# Design review: a nanobody against a Luteolibacter DUF4259 domain-containing protein

Target sequence: MGAWGTGCFENDDAMDWIWDLDDADDTTLLKDIFSGCIESKDYLEAPDGSIVIAAAGVVAALNGEPDEELPDGVTAYVEKIDTEPSADLKALATKAVKKVSGDSELKELWEEAGTLDEWLKAIAGLQKRLQ

Starting nanobody: QVQLVESGGGSVQAGGSLRLSCAASGTIDNDWIVGWFRQAPGKEREGVAALFALSGSGYYADSVKGRFTVSLDNAKNTVYLQMNSLKPEDTALYYCAAKRGLSSALLLPEKYDYWGQGTQVTVSA

This is the structural model for those sequences.
């Protein structure tokens, strides 16, 4: 699976995951993604890291702070949910994203590519949009 | 690392119900996602439902939403698929599958690592 940018949805793993939103009728899937990341004792593999970041991008969109371009599936989901994220959901998103940016295979891949600083700036921007 | 055995398949008339079981030989802890898939003759295997073991949350394909329910019995290390209001188009070989982590596309069979052998469900008109 490849990435073509540092944005939340600029990778194949995120775009594959978005299909799950079609079948989601509330924010439970997002909560499950963040809680799974936070509670997991396994090393966080790159596809899972990408999914956490994408889910946080969806929370940011629900929070009125979307990425500049949203996939159609995300736009449809945000319109379907039509509510602001709870404080608890935002806190879970923030915590999960911190874990991904701290110690994960995804972080290692950005570091190996020589573009870690660009990715961490994108992560910091995302964290602000979750507030 | 985990072995899965399905049971509970059979023949039923349209409108009927069946409960499928997926018994796991290894521990299903909070890091597991368990999915139910089906394959009708001449069709590709498709996702039916998935369950996050951590939360007990179930996720469903549109074609079964409101009719099927997935659940986990931690004490028996068994996942169930309750199928109500069955239709002839539900006829298929049903598989349970499992994976660890958050991996994407809960209803995509290629994302799952462990598979049972399947149990046949036949729904007659």
């Amino acid at each position: 699976m490849g990435a073509w940018g540092t944005g939340c949805f600029e990778n194949d793993d995120a775009m594959d995951w978005i299909w799950d939103l079609d079948d989601a009728d509330d924010t439970t899937l997002l909560k499950d993604i963040f809680s799974g990341c936070i509670e997991s004792k396994d090393y966080l593999e790159a596809p899972d890291g990408s999914i956490v970041i994408a889910a946080a991008g969806v929370v940011a969109a629900l929070n009125g702070e979307p990425d500049e371009e949203l996939p159609d599936g995300v736009t449809a989901y945000v319109e379907k949910i039509d509510t602001e994220p709870s404080a608890d959901l935002k806190a879970l998103a923030t915590k999960a994203v911190k874990k991904v940016s701290g110690d994960s295979e995804l972080k290692e891949l950005w570091e190996e590519a020589g573009t870690l600083d660009e990715w961490l700036k994108a992560i910091a921007g995302l964290q602000k949009r979750l507030q | 690392q985990v072995q899965l055995v399905e049971s509970g398949g059979g023949s039923v008339q349209a409108g009927g119900s069946l409960r499928l079981s997926c018994a796991a030989s290894g521990t299903i802890d909070n890091d597991w996602i368990v999915g139910w898939f089906r394959q009708a003759p001449g069709k590709e295997r498709e996702g039916v439902a998935a369950l996050f073991a951590l939360s007990g949350s179930g996720y469903y394909a549109d074609s079964v939403k409101g009719r099927f329910t997935v659940s986990l019995d931690n004490a028996k290390n068994t996942v169930y698929l309750q199928m109500n209001s069955l239709k002839p188009e539900d006829t298929a070989l049903y598989y349970c599958a499992a994976k660890r982590g958050l991996s994407s596309a809960l209803l995509l069979p290629e994302k799952y690592d462990y598979w049972g052998q399947g149990t046949q469900v036949t729904v007659s008109a």

The site is acidic and mostly helical. The nanobody's CDR2 lies along target L29, D32, S35 and E39, while CDR3 reaches target D16, D20, D42 and D48 and covers a less polar patch around target I33, G36 and C37. Numbering is sequential along each chain and follows no antibody scheme. All structures and outcomes here are computed predictions, with no binding measured.

## The CDR3 flanks and CDR1

The first candidate carries L107Y, at a leucine that only grazes target D20 and D23. It is a better predicted binder than the start and becomes the current lead. The tyrosine is just as peripheral, but contacts appear elsewhere, including a hydrogen bond from binder Y59 to the backbone of target T28. The benefit may therefore be indirect.

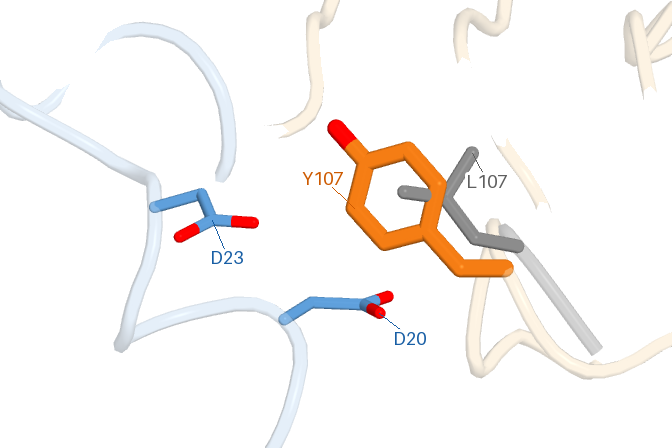
L107Y is shown with the old side chain in gray, the new one in orange, and target D20 and D23 in blue. Each close-up shows one of several predicted models, with close polar atoms joined by dashes; a bond that most other predictions lack is treated as absent in the text.

D31R and G101Y come together. Binder D31 rests against target S40, near the like charge of target D42, and the glycine hardly reaches target D48. The result is a poorer predicted binder than the current lead. The arginine forms a salt bridge with target D42, and the tyrosine hydrogen-bonds to the backbone of target G36 and C37. These gains do not explain the decline; losing a flexible glycine may strain CDR3, but neither mutation is tested alone.

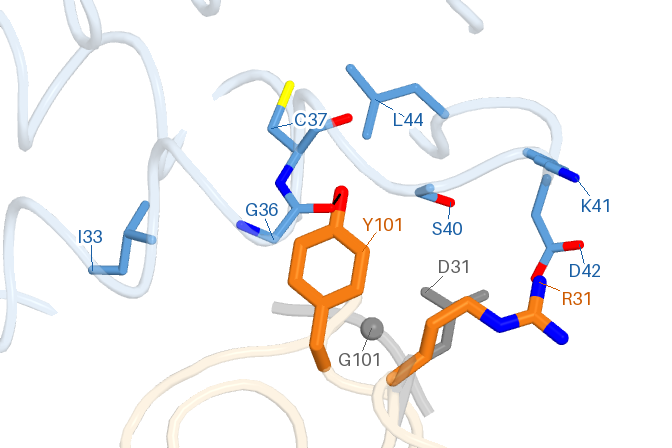
D31R and G101Y appear with target G36, C37, S40 and D42.

## CDR2 and the middle of CDR3

S57T alters a CDR2 serine that hydrogen-bonds to target D32. This gives a better predicted binder, and the mutation is kept. Threonine preserves the bond, and its branched side chain may hold the hydroxyl more steadily. Contacts also shift elsewhere, with binder S103 meeting target I33, so the cause may not be purely local.

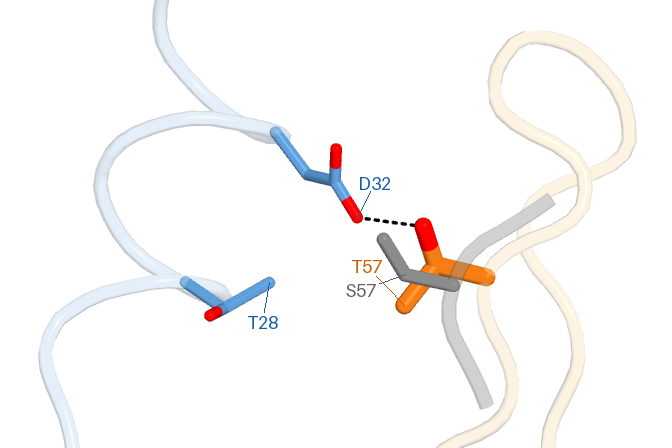
S57T is drawn beside target T28 and D32.

S104I replaces a serine in faint contact with target W17, D20 and I51. Predicted binding is about the same, and the current lead stands. Isoleucine engages those residues no more closely, which suggests that its extra hydrophobic surface goes unused.

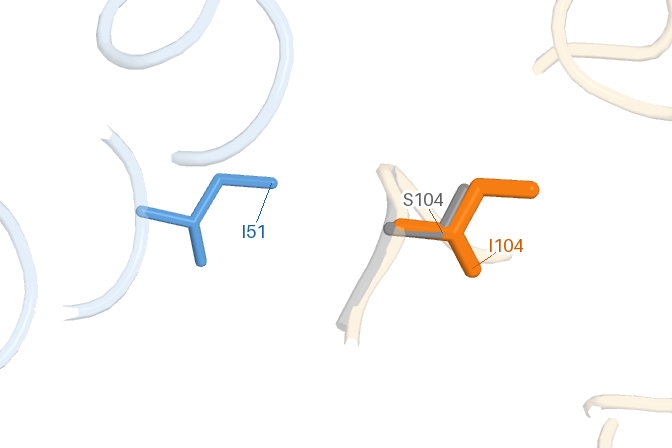
S104I is shown near target I51.

F52H changes a ring that lies against target L29 and D32. The candidate is a poorer predicted binder and is dropped. Histidine stays on target D32 but leaves L29, and binder S103 loses its hydrogen bonds to target D48. The larger, nonpolar phenylalanine is probably the better partner for the target's leucine.

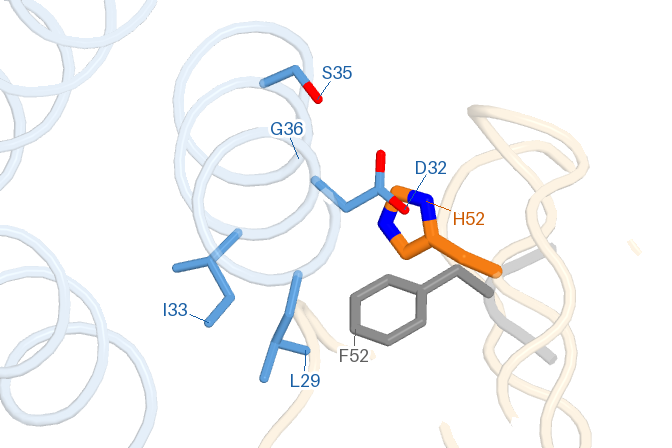
F52H appears with target L29, D32 and I33.

## Around target D16 to D23, and the CDR2 tip

A105R and L108R replace two small or nonpolar side chains that both touch target D16. Together they make a poorer predicted binder. Binder R105 gains a salt bridge to target D16, but R108 finds no stable partner, and binder T57 loses its bond to target D32. These losses may outweigh the new charge pair, even on so acidic a surface.

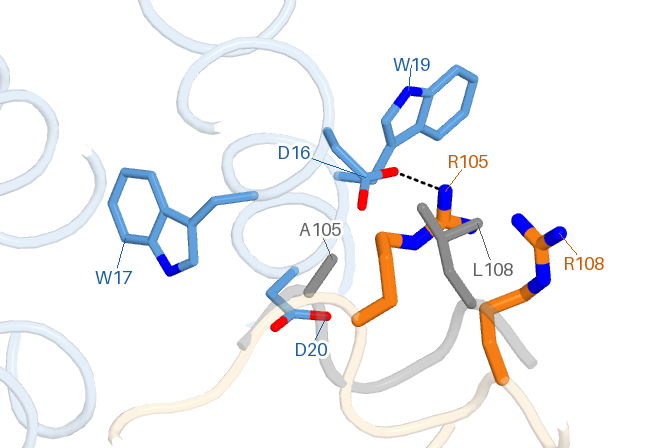
A105R and L108R are drawn with target D16, W19 and D20.

L108Y changes only the leucine resting on target D16. This too is a poorer predicted binder, so the leucine stays. The tyrosine lies against target W19 instead, and binder S103 loses its bonds to target D48, suggesting that the larger ring displaces the loop.

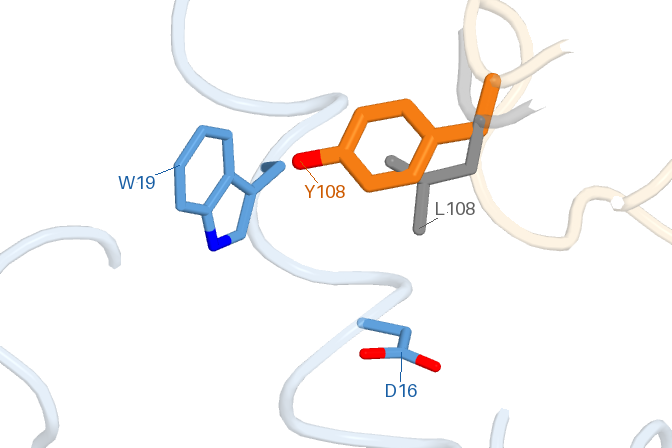
L108Y is shown with target D16 and W19.

S104T and L106K alter the loosely engaged serine and a leucine that contacts target D20 and bonds to it through the backbone. The pair is neither a better nor a poorer predicted binder and is not kept. The threonine hydrogen-bonds to target D20 and the lysine forms a salt bridge with target D23, while binder D62 loses its hold on that same D23. The gains and losses plausibly cancel.

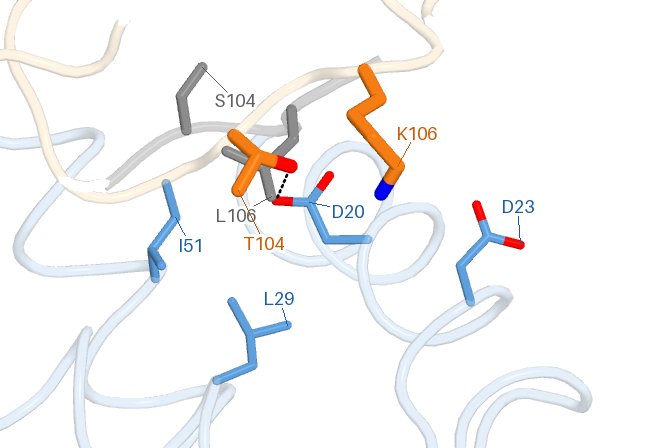
S104T and L106K appear with target D20, D23, L29 and I51.

S55Y replaces a serine hydrogen-bonded to target D32, and L106M accompanies it at the leucine on target D20. A poorer predicted binder results. Methionine keeps the leucine's contacts and adds target L29, whereas tyrosine trades target D32 for S35 and E39. Losing the aspartate bond is a plausible cost, though the two effects are not separated.

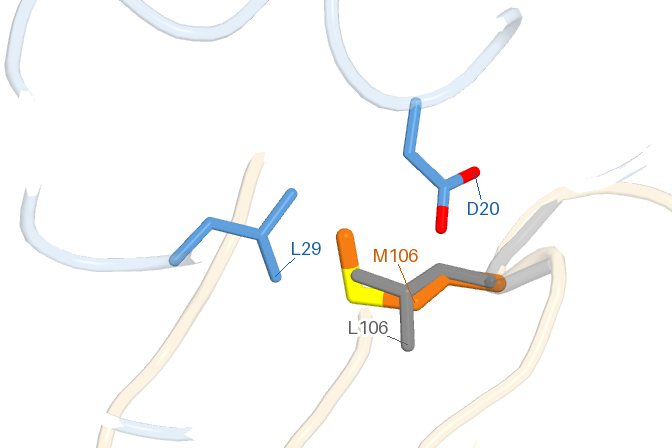
L106M is drawn with target D20 and L29.

## Around target G36, E39 and D48

L54R, at a leucine touching target E39, is paired with S104I, at the serine skirting target W17, D20 and I51. The combination is a better predicted binder, and both mutations enter the current lead. The arginine lies along target G36 and forms a salt bridge with target E39, while the isoleucine remains marginal. Since S104I alone made little difference on the same lead, the new charge pair is the likely source.

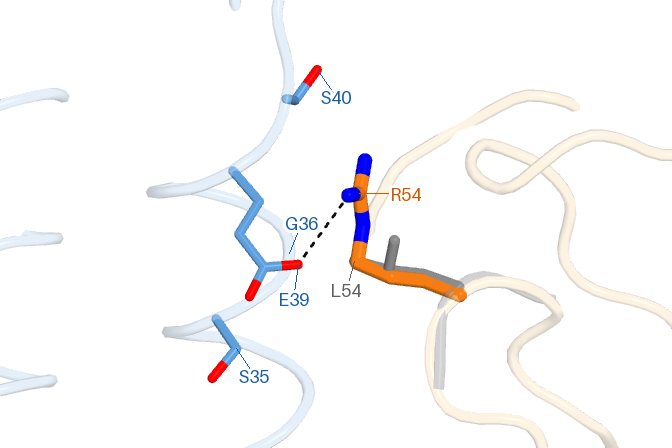
L54R is shown with target S35, G36, E39 and S40.

R54V and S103G change that arginine and a serine that touches target I51 and bonds through its backbone to target D48. This candidate is a far poorer predicted binder. Both new residues make only glancing contact, so the salt bridge and the backbone bond are gone. Either loss could matter, and glycine may also loosen the loop.

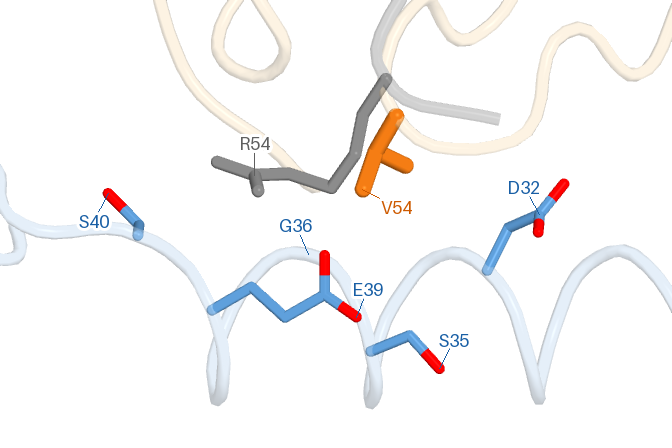
R54V appears with target D32, G36 and E39.

L102R replaces a leucine seated against target G36, S40 and D48. It is a far poorer predicted binder than the current lead, and the model cannot place it reliably. A long, charged side chain probably fits badly in this partly nonpolar spot, despite the nearby aspartate.

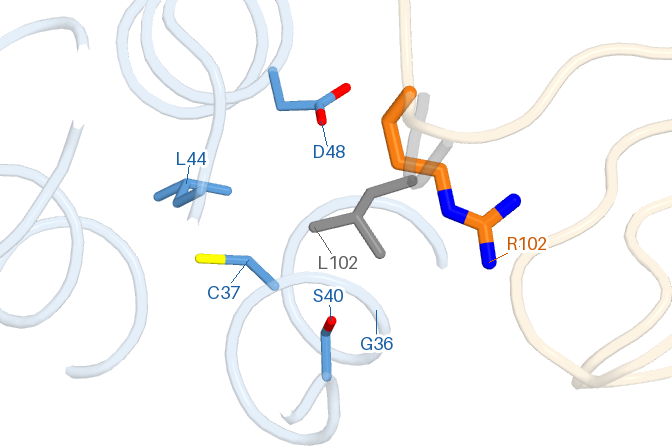
L102R is overlaid on the earlier design's pose, with target G36, C37, S40, L44 and D48.

## Along CDR3 and beside target D32

I104F puts a ring where isoleucine only brushes target W17, D20 and I51. As a predicted binder it is about level with the current lead, which keeps isoleucine. The ring reaches target L29, D32 and I33, but other contacts lapse, including that of binder S103 with target I51, perhaps offsetting the gain.

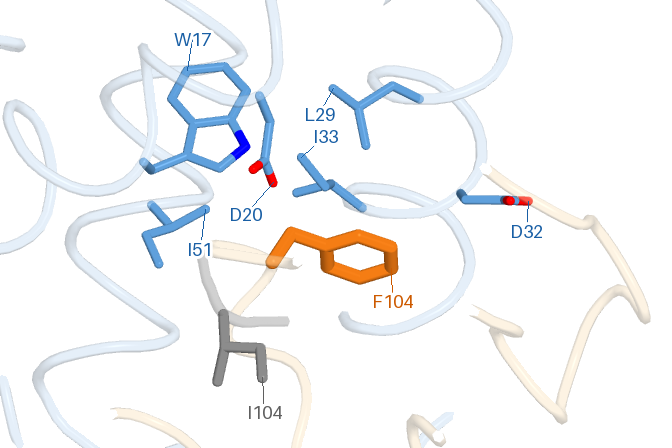
I104F is drawn among target W17, D20, L29, D32, I33 and I51.

S55H and A105V alter the serine bonded to target D32 and the alanine against target D16. They yield a poorer predicted binder and are discarded. Histidine retains the bond, while valine leaves target D16 and makes a backbone bond to target D20. Extra bulk at either position may be responsible, but the contacts do not settle it.

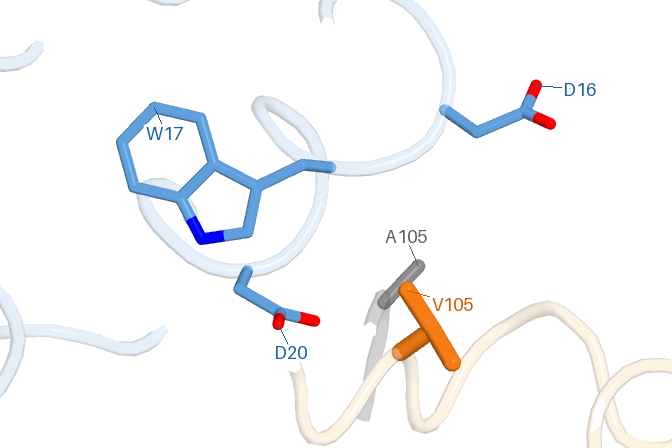
A105V is shown with target D16, W17 and D20.

R100Y replaces an arginine that forms a salt bridge with target D42. Predicted binding is essentially unchanged, and the arginine stays. Tyrosine hydrogen-bonds to the same aspartate, so a neutral donor appears sufficient here.

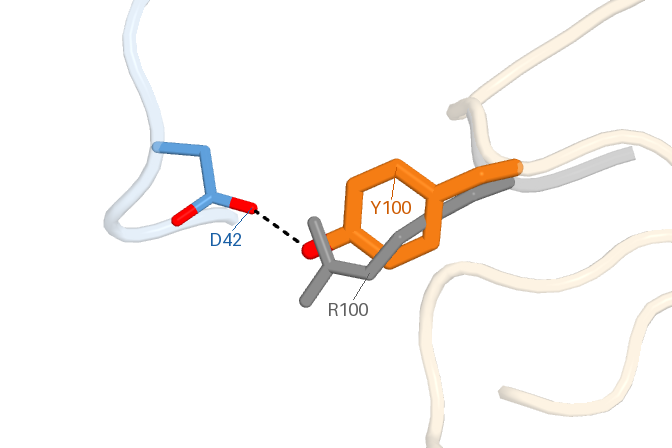
R100Y appears beside target D42.

A105S and Y107Q change the alanine on target D16 and the tyrosine at the fringe of target D20 and D23. This is a better predicted binder, and both are kept. The serine's backbone bonds to target D20, while the glutamine rests on target W19 and hydrogen-bonds to its backbone. These contacts may anchor this end of CDR3, although neither mutation can be credited alone.

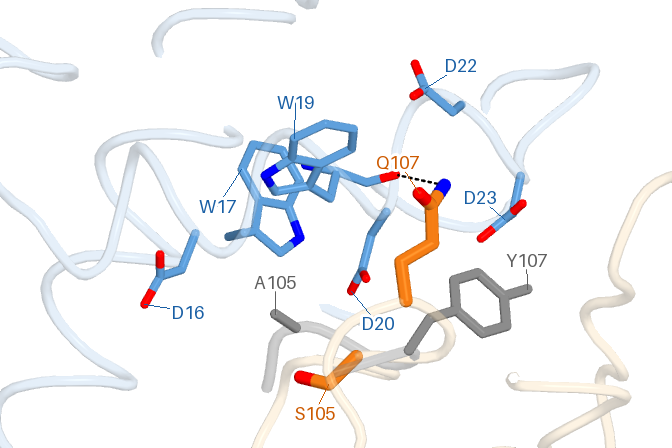
A105S and Y107Q are drawn with target D16, W19, D20 and D23.

## The whole interface

That last candidate is the best overall and a far better predicted binder than the start, with a confidently modelled interface. Relative to the start, it carries L54R, S57T, S104I, A105S and L107Q.

Final nanobody: QVQLVESGGGSVQAGGSLRLSCAASGTIDNDWIVGWFRQAPGKEREGVAALFARSGTGYYADSVKGRFTVSLDNAKNTVYLQMNSLKPEDTALYYCAAKRGLSISLQLPEKYDYWGQGTQVTVSA

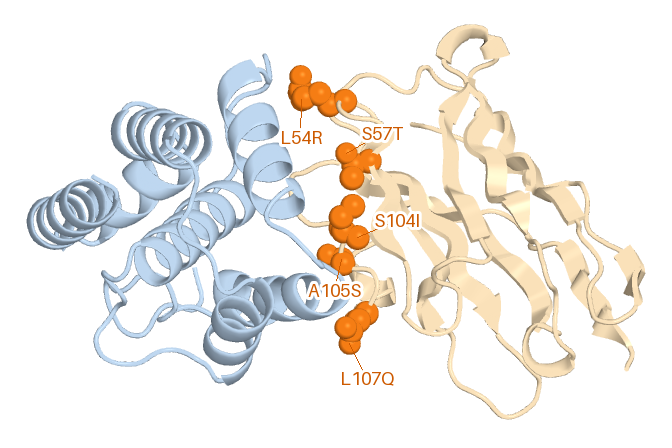
The final complex shows the target in pale blue, the binder in pale orange, and the side chains that differ from the start as orange spheres.

In CDR2, the predictions favor hydroxyl groups at binder positions 55, 57 and 59 around target D32, phenylalanine at 52 against target L29, and arginine at 54 facing target E39. In CDR3, they favor a hydrogen-bond donor at 100 for target D42, leucine at 102 on the patch around target G36, and a backbone that can bond to target D48 and D20. Serine at 105 paired with glutamine at 107 suits target W19 and D20, while binder L108 and K111 cover target D16. Binder position 104 tolerates varied side chains.

The predictions disfavor arginine at binder position 102, histidine at 52 and tyrosine at 108. Larger residues at 55 or 105, and R54V with S103G, also fare badly, though only paired mutations support this. Added positive charge is no general remedy on this acidic target: a new salt bridge looks most useful where the surrounding contacts survive.